# Refining a minibinder against a bacterial amino acid-binding protein

The starting design is a 71-residue minibinder with three strands and two helices, and its target is a bacterial amino acid-binding protein. All structures and changes in binding described here come from calculation, not experiment.

Target: MTIHAITVLGHDRPGIIADTTARLAGLGLNLEDSTMTRLRGHFAMTLLCAGEATTEAIRADLEPIASDGTLTVTVYELPEEQAPAVAGRLFVLSVHGGDRPGIVSTVTAEIAAVGGNITDLTTRLSGELYVVVAELELPADADVAVLEASVKRVTQELGVDATLRPIEADDL

Starting design: MQFTKIRVHKGRVKVTVYNFDEEGNEINIVIVKAPLSEKGVKKMMKKLRKYFEDEELYEDLRRKLYALASN

This is the structural model for those sequences.
Amino acid sequence: MTIHAITVLGHDRPGIIADTTARLAGLGLNLEDSTMTRLRGHFAMTLLCAGEATTEAIRADLEPIASDGTLTVTVYELPEEQAPAVAGRLFVLSVHGGDRPGIVSTVTAEIAAVGGNITDLTTRLSGELYVVVAELELPADADVAVLEASVKRVTQELGVDATLRPIEADDL
Amino acid sequence: MQFTKIRVHKGRVKVTVYNFDEEGNEINIVIVKAPLSEKGVKKMMKKLRKYFEDEELYEDLRRKLYALASN
């Protein structure tokens, strides 16, 4: 009945996922959504879980994961959301070039201007090379060509390169 | 430059593998979805094998996916 958000951040090591998910399962919690990646050798994970355990019980159960000081674990209760699930058309936008102020803010503003919603955003900086990858939804009535043109314009002004394309996924 | 992201939603897992050359050009961004199960993970890893040069990153991904599947 209650949804909790759990974050785990710190030095990557084997067994973090297995230990975390086993402890949550032991409390009768159902893992609903999660995302995880490695950022410069750090493990970053966010989990949403559902169940009857209290916030305090979850924190106590997970405390041993953080006990050696290499990981930070947070737990907080989320209010239930009533957002309607309206499927949009899915796209990937990649941007790359030299690292300079305004790349993410400028590109995301163009997405918002056509009613687009960013569902995932990843950035990586390696030396002087900056890469941005955004997954986004466009409403059914949004004009993809308008977004393509506006992204091309602003990335040209910024001196970076961009590619916008529909998401192609292998569903096994 | 190569990196990955794992996302779980309603009993399915999505892995995105990002591949960029040394100049930042997209070589490919590969998205594979499967049921979050040992069978689904096995199929996913077989499909993804050809997109990895970095063996450590491939094995790290495999370990994480199996950990999620085994609950």
């Amino acid at each position: 009945m209650t949804i909790h958000a759990i974050t785990v951040l710190g030095h990557d090591r084997p067994g973090i996922i297995a230990d975390t998910t086993a402890r949550l399962a032991g409390l009768g919690l159902n893992l609903e959504d999660s995302t995880m990646t490695r950022l410069r050798g750090h493990f970053a994970m966010t989990l949403l879980c559902a169940g009857e355990a209290t916030t305090e019980a979850i924190r106590a159960d997970l405390e041993p994961i953080a006990s050696d000081g290499t990981l930070t674990v947070t737990v907080y209760e989320l209010p239930e959301e009533q957002a309607p699930a309206v499927a949009g058309r899915l796209f990937v936008l990649s941007v790359h070039g030299g690292d300079r102020p305004g790349i993410v803010s400028t590109v995301t503003a163009e997405i918002a201007a056509v009613g687009g919603n960013i569902t995932d955003l990843t950035t990586r900086l390696s030396g002087e090379l900056y890469v941005v990858v955004a997954e986004l939804e466009l409403p059914a009535d949004a004009d993809v060509a308008v977004l393509e043109a506006s992204v091309k314009r602003v990335t040209q002004e910024l001196g970076v390169d961009a590619t916008l394309r529909p998401i192609e996924a292998d569903d096994l | 430059m190569q990196f990955t992201k794992i996302r779980v939603h309603k009993g399915r897992v999505k892995v995105t593998v990002y591949n960029f050359d040394e100049e930042g050009n997209e070589i490919n961004i590969v998205i594979v979805k499967a049921p979050l199960s040992e069978k689904g993970v096995k199929k996913m890893m077989k499909k993804l094998r050809k997109y990895f040069e970095d063996e450590e990153l491939y094995e790290d991904l495999r370990r994480k996916l199996y950990a999620l599947a085994s609950n």

The binder's first strand pairs backbone to backbone with target S34 and M36. Binder M1, F3, Y18 and F20 lie against a target sheet bearing T122, R124, V131 and V133. The third strand pairs with the target's tail at D170 and L172, while the second helix rests near target I17, A18 and R38.

Each candidate is compared with the reference, the best design so far. Changes are always in the binder, and target residues are labelled as such.

## I6V+K10R+K14M

In the first strand, I6 pairs with and packs against target M36. Loop residue K10 makes a backbone bond to target E32, and K14, in the second strand, forms a salt bridge with target E135.

Computed binding is about unchanged. V6 and R10 preserve the old contacts. M14 loses the salt bridge, but binder R7 picks up target E135, which may compensate. The reference stays.

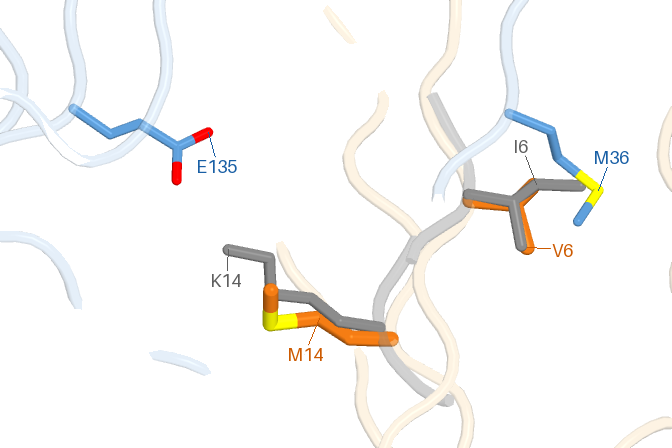
I6V and K14M with target M36 and E135; in close-ups, old side chains are gray, new ones orange and target residues blue. The close-ups each come from a single predicted structure, whose polar contacts are dashed; some don't hold up in repeat predictions, and the text doesn't count them.

## M1A+V32L+E56A

The terminal M1 lies on target R124 and V131, third-strand V32 touches target L172, and E56, in the second helix, pairs with target R38.

This candidate ranks worse. Neither alanine keeps a steady contact, and L32 shifts to target D170. Lost packing and a lost charge pair are both plausible costs.

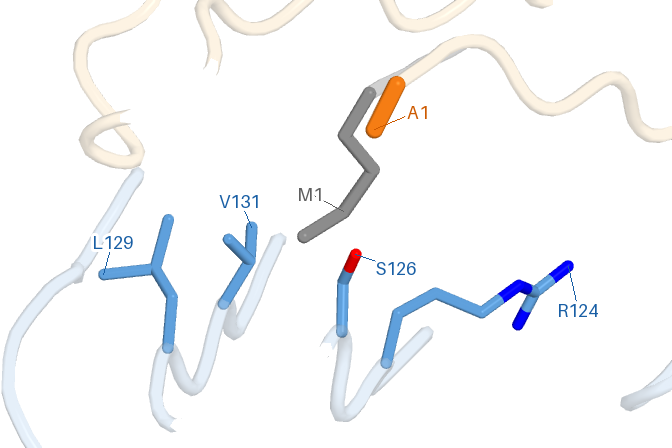
M1A with target R124, S126, L129 and V131.

## P35A+K47R

P35, in the third strand, only grazes target L172. From the first helix, K47 forms a salt bridge with target D170.

The pair is predicted to be harmless, though not helpful enough to keep. R47 preserves the bridge, as a like-charged replacement can, and also reaches target L172. A35 remains peripheral.

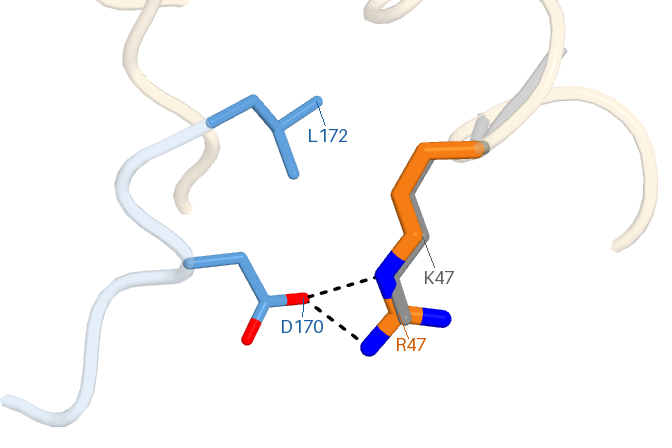
K47R with target D170 and L172.

## F3H+E23M

The first-strand ring of F3 rests against target T122 and R124. E23 sits in a loop, hardly reaching target H96 and L129.

Computed binding drops sharply. H3 hydrogen-bonds to target T37, R124 and the R38 backbone but no longer packs against R124. Since M23 stays marginal, the likelier cause is trading a nonpolar ring for polar bonds that must compete with water.

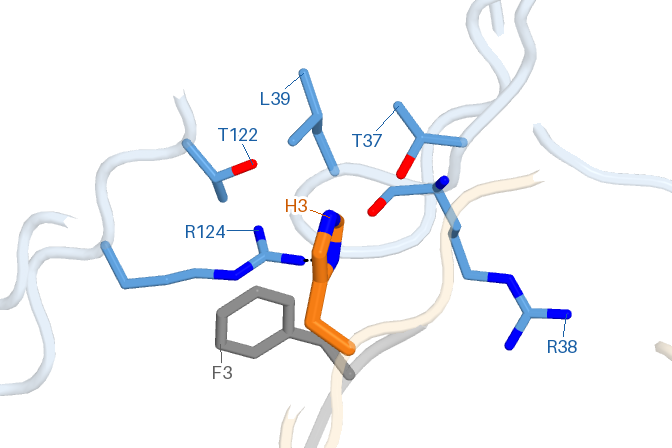
F3H with target T37, R38, T122 and R124.

## R12E+F20L+K33H

In the second strand, R12 pairs with target D171 and F20 covers target V131 and V133. Third-strand K33 bonds through its backbone to target D170 and L172.

The calculation disfavors this set. E12 loses its partner, H33 loses the backbone pairing, and L20 moves from target V133 toward L129. Reversing a charge beside the acidic tail probably contributes.

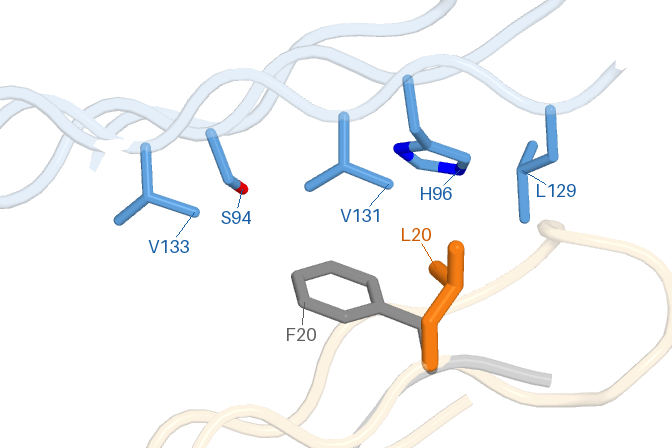
F20L with target S94, H96, L129, V131 and V133.

## Y18M+N25H+M44F

Second-strand Y18 lies on target V133, third-strand N25 hydrogen-bonds to target H96, and first-helix M44 skims target L172.

The result ranks below the reference. M18 touches target V133 and E135, H25 packs against target H96 without the hydrogen bond, and F44 remains marginal. Losing the tyrosine ring or that bond could explain it.

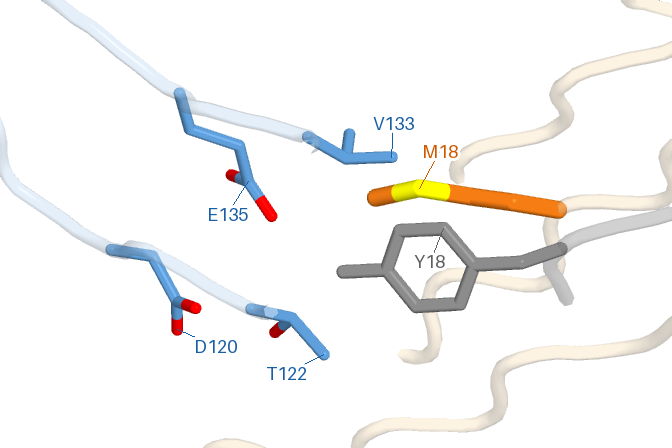
Y18M with target D120, T122, V133 and E135.

## M1F+E26V+I29D

M1 contacts target R124 and V131. In the third strand, E26 bonds to target S94 and R165, while I29 lies on target V133.

Together these are predicted to be harmful. F1 adds target L129, and D29 takes over the salt bridge to target R165 that V26 cannot make. Putting a charge where isoleucine met valine may outweigh those gains.

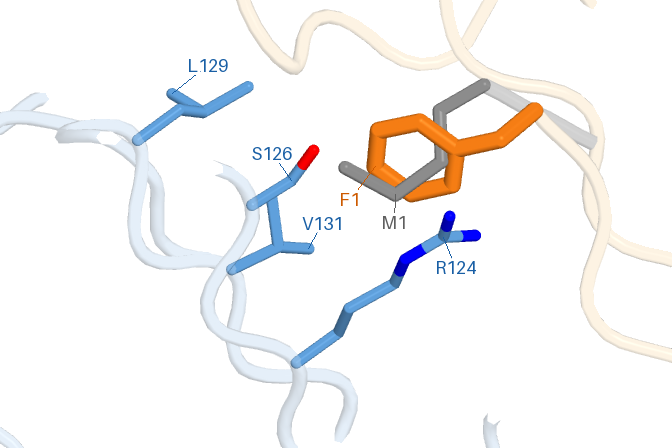
M1F with target R124, S126, L129 and V131.

## F3M+K33R

F3 sits against target T122 and R124. K33 pairs with the tail's backbone and leans on target D171.

Computed binding goes down. M3 keeps the same partners, and R33 keeps the backbone bonds while moving toward target A169. The contacts explain little, though a flat ring may fit position 3 better than a flexible chain.

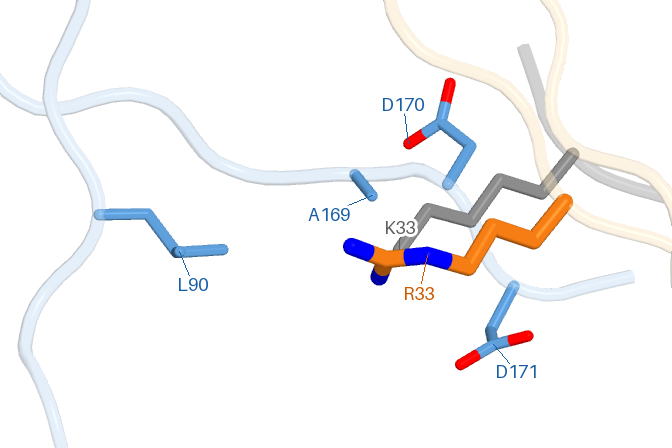
K33R with target L90, A169, D170 and D171.

## R7D+K47H

First-strand R7 makes only glancing contact with target S34, T35, T119 and D120. K47 has its salt bridge to target D170.

This candidate ranks better and becomes the reference. D7 hydrogen-bonds to target T35, despite the like charge of target D120 nearby. H47 hydrogen-bonds to target D170 and packs against it and L172. Shorter polar side chains may settle more readily here, but neither change is tested alone.

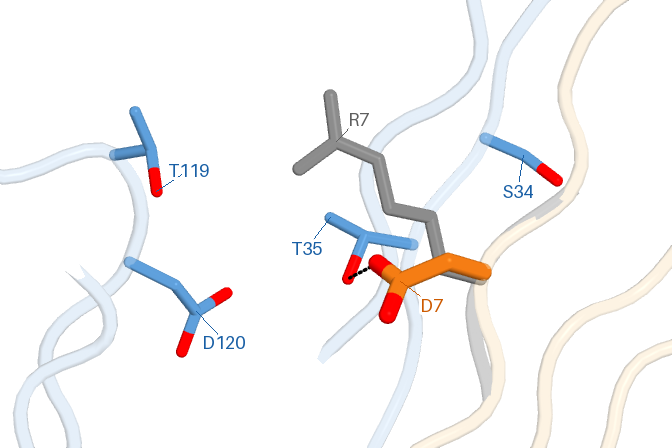
R7D with target S34, T35, T119 and D120.

## E22D+G24A+M44L

In the loop after the second strand, E22 brushes target L129 and the G24 backbone bonds to target H96. M44 is at the fringe of target L172.

The calculation favors this trio, which is carried forward. D22 and A24 make no steady target contact, and L44 stays peripheral. The benefit may be indirect, through a reshaped loop: binder F20 moves from target V131 and V133 onto H96 and L129, and binder M1 reaches target S126.

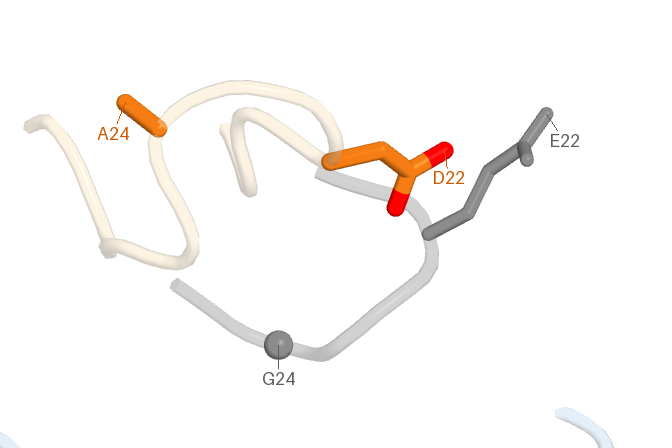
G24A and E22D, with the old binder laid onto the new pose and no target residue close enough to draw.

## K5R+N25Q

First-strand K5 now bridges target D120 and E135. N25 hydrogen-bonds to target H96 and D161.

Although conservative, these changes rank worse. R5 keeps target D120 and touches T37 but loses E135. Q25 keeps target H96 but loses D161 and its own backbone bond. Both positions seem sensitive to side-chain length and shape.

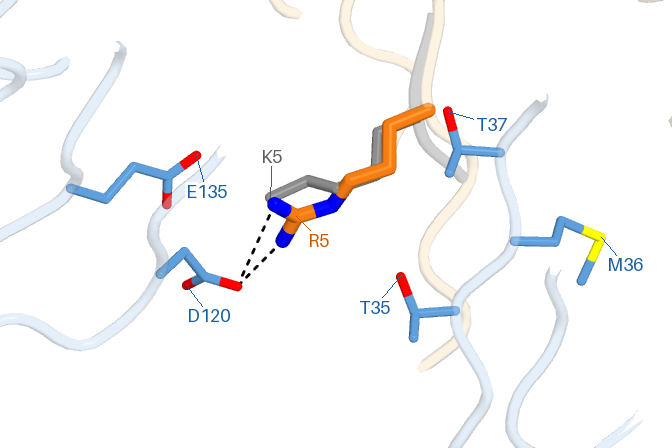
K5R with target T35, T37, D120 and E135.

## F20N+L68K

F20 lies on target H96 and L129. L68, in the second helix, nestles against target I17 and M36.

The candidate ranks far worse, and the calculation cannot place it on the target with confidence. New contacts are therefore unknown, but making two separate hydrophobic anchors polar is a likely cause.

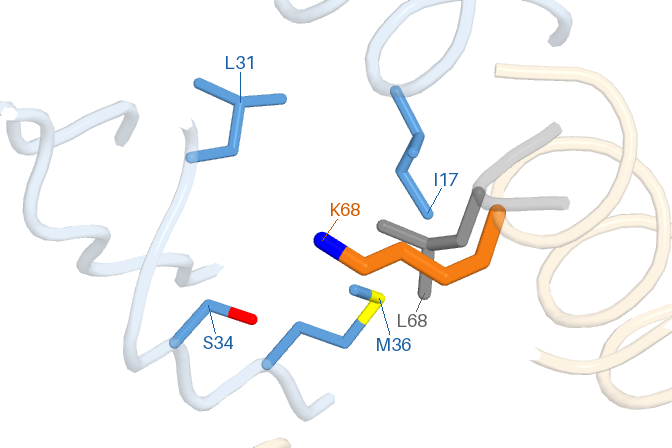
L68K with target I17, L31, S34 and M36.

## K46E+S70A

Neither K46, in the first helix, nor S70, in the second, touches the target steadily.

Computed binding falls. The new residues make no steady contact either, although binder Y18, F20 and N25 lose some of theirs. Direct contacts offer no explanation; added negative charge may be unwelcome against an acidic target.

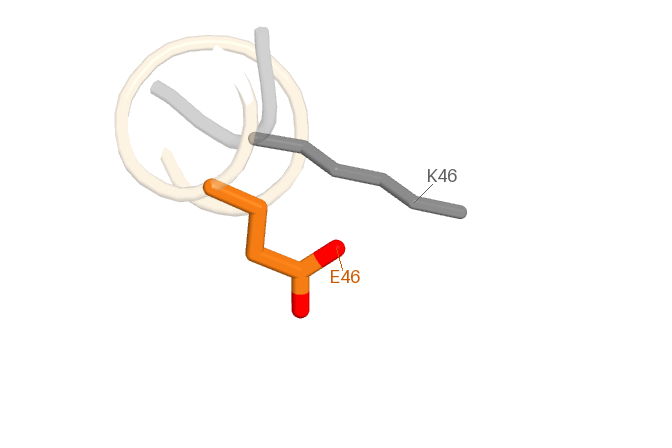
K46E, with no target residue close enough to draw.

## D7L+Y18D+F20L

D7 hydrogen-bonds to target T35, Y18 covers target T122 and V133, and F20 lies on target H96 and L129.

This set is predicted to be very harmful. L7 cannot make the side-chain bond, and L20 retains only target L129. D18 gains a salt bridge to target R124, apparently poor compensation for stripping both rings from the sheet.

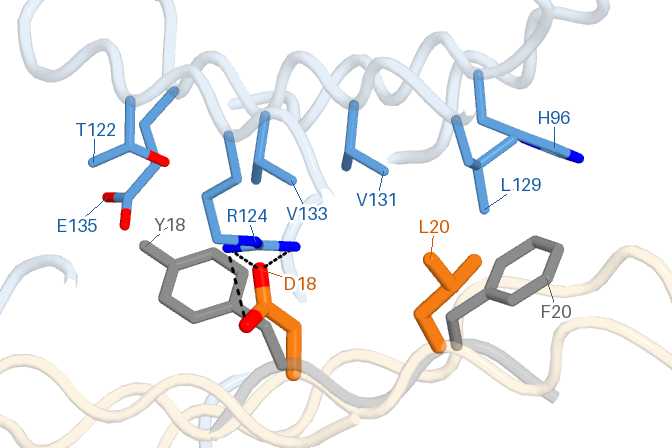
Y18D and F20L with target H96, T122, R124, L129 and V133.

## K39E+R63E

K39, in the first helix, and R63, in the second, have no steady target partners.

The two reversals are predicted to be harmless, and the reference stays. E39 remains clear of the target, and E63 just brushes target G15. Added negative charge is evidently not penalized everywhere.

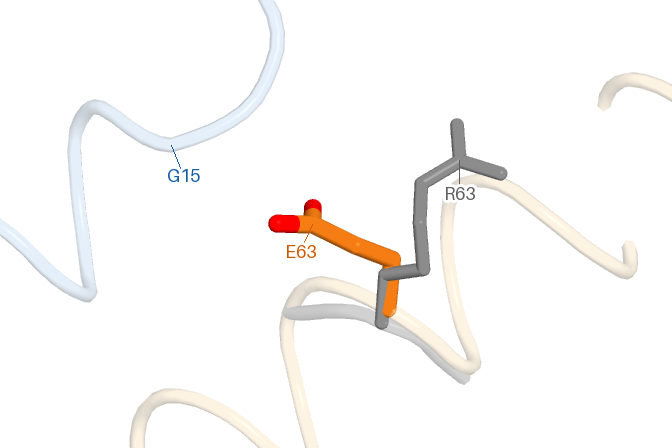
R63E with target G15.

## V13I+K46E+R63E

Second-strand V13 lacks steady target contact, as do K46 and R63.

This combination is disfavored. I13 and E46 stay off the target, while E63 bonds to the backbone of target G15. As in the earlier K46E candidate, binder F20 and N25 lose contacts. That makes K46E the suspect, though it is never isolated.

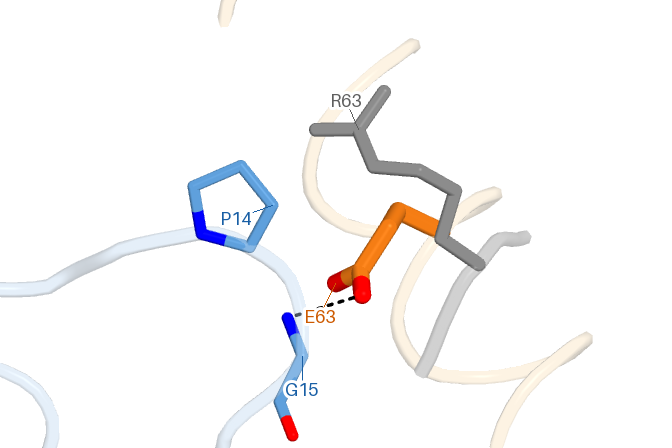
R63E with target P14 and G15.

## K10R+I27L+D60N

K10 now hardly touches target D33. Third-strand I27 lies across target S94, H96 and V131. In the second helix, D60 pairs with target R38 but sits near the like charge of target D12.

The candidate ranks about level and is not kept. R10 stays marginal, and L27 retains only target V131. N60 exchanges the salt bridge and the repulsion for a hydrogen bond to target D12, perhaps an even trade.

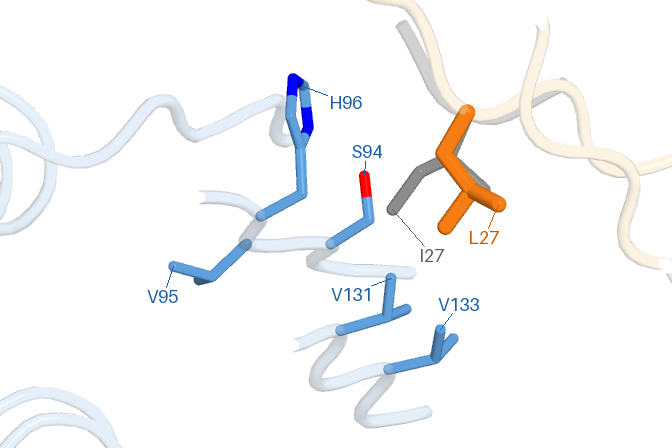
I27L with target S94, H96, V131 and V133.

## V32H+E56L+A67M

V32 touches target D170 and L172, E56 pairs with target R38, and second-helix A67 fits against target I17 and A18.

Computed binding goes down. H32 keeps its partners, L56 loses the salt bridge, and M67 loses target A18. The missing bridge, shared with the E56A candidate, is one likely cause; excess bulk is another.

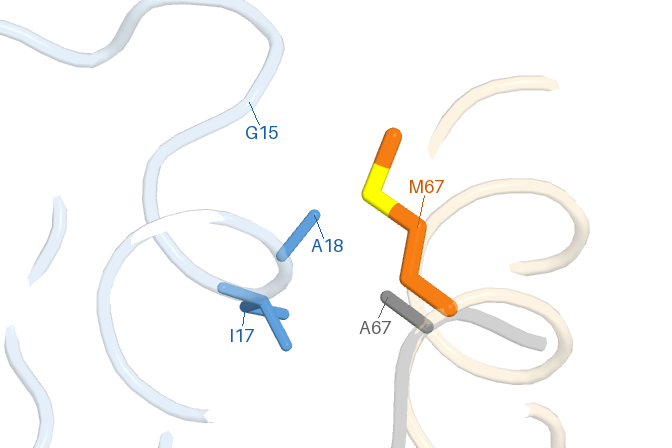
A67M with target G15, I17 and A18.

## The resulting design

The best design carries R7D+E22D+G24A+M44L+K47H. It ranks far better than the start, and its interface is predicted with confidence.

Final design: MQFTKIDVHKGRVKVTVYNFDDEANEINIVIVKAPLSEKGVKKLMKHLRKYFEDEELYEDLRRKLYALASN

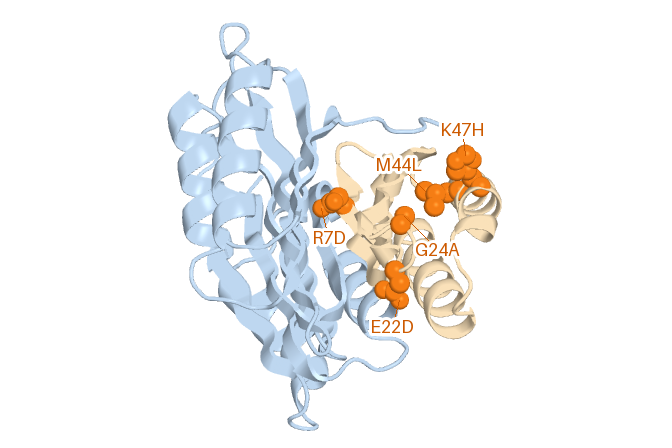
The final complex, with the target pale blue, the binder pale orange and side chains that differ from the start as orange spheres.

## What this target wants

Every candidate combines changes, so lessons about single positions are inferences. The predictions favor a binder that keeps its backbone pairing with target S34 and M36 and with the target's tail. They favor aromatic rings at binder positions 3, 18 and 20 over the target sheet, with leucine at 68 and a small residue at 67 against target I17.

Among polar contacts, they favor binder K5 between target D120 and E135, R12 by target D171, N25 by target H96 and D161, and E56 by target R38. D7 and H47 are favored together, as are D22, A24 and L44. Binder positions 10, 14, 35, 39 and 63 appear tolerant of the changes tried.

The calculations argue against removing the rings, putting charges on hydrophobic anchors and reversing K46. A new hydrogen bond or salt bridge is not predicted to rescue a candidate that gives up its main nonpolar packing.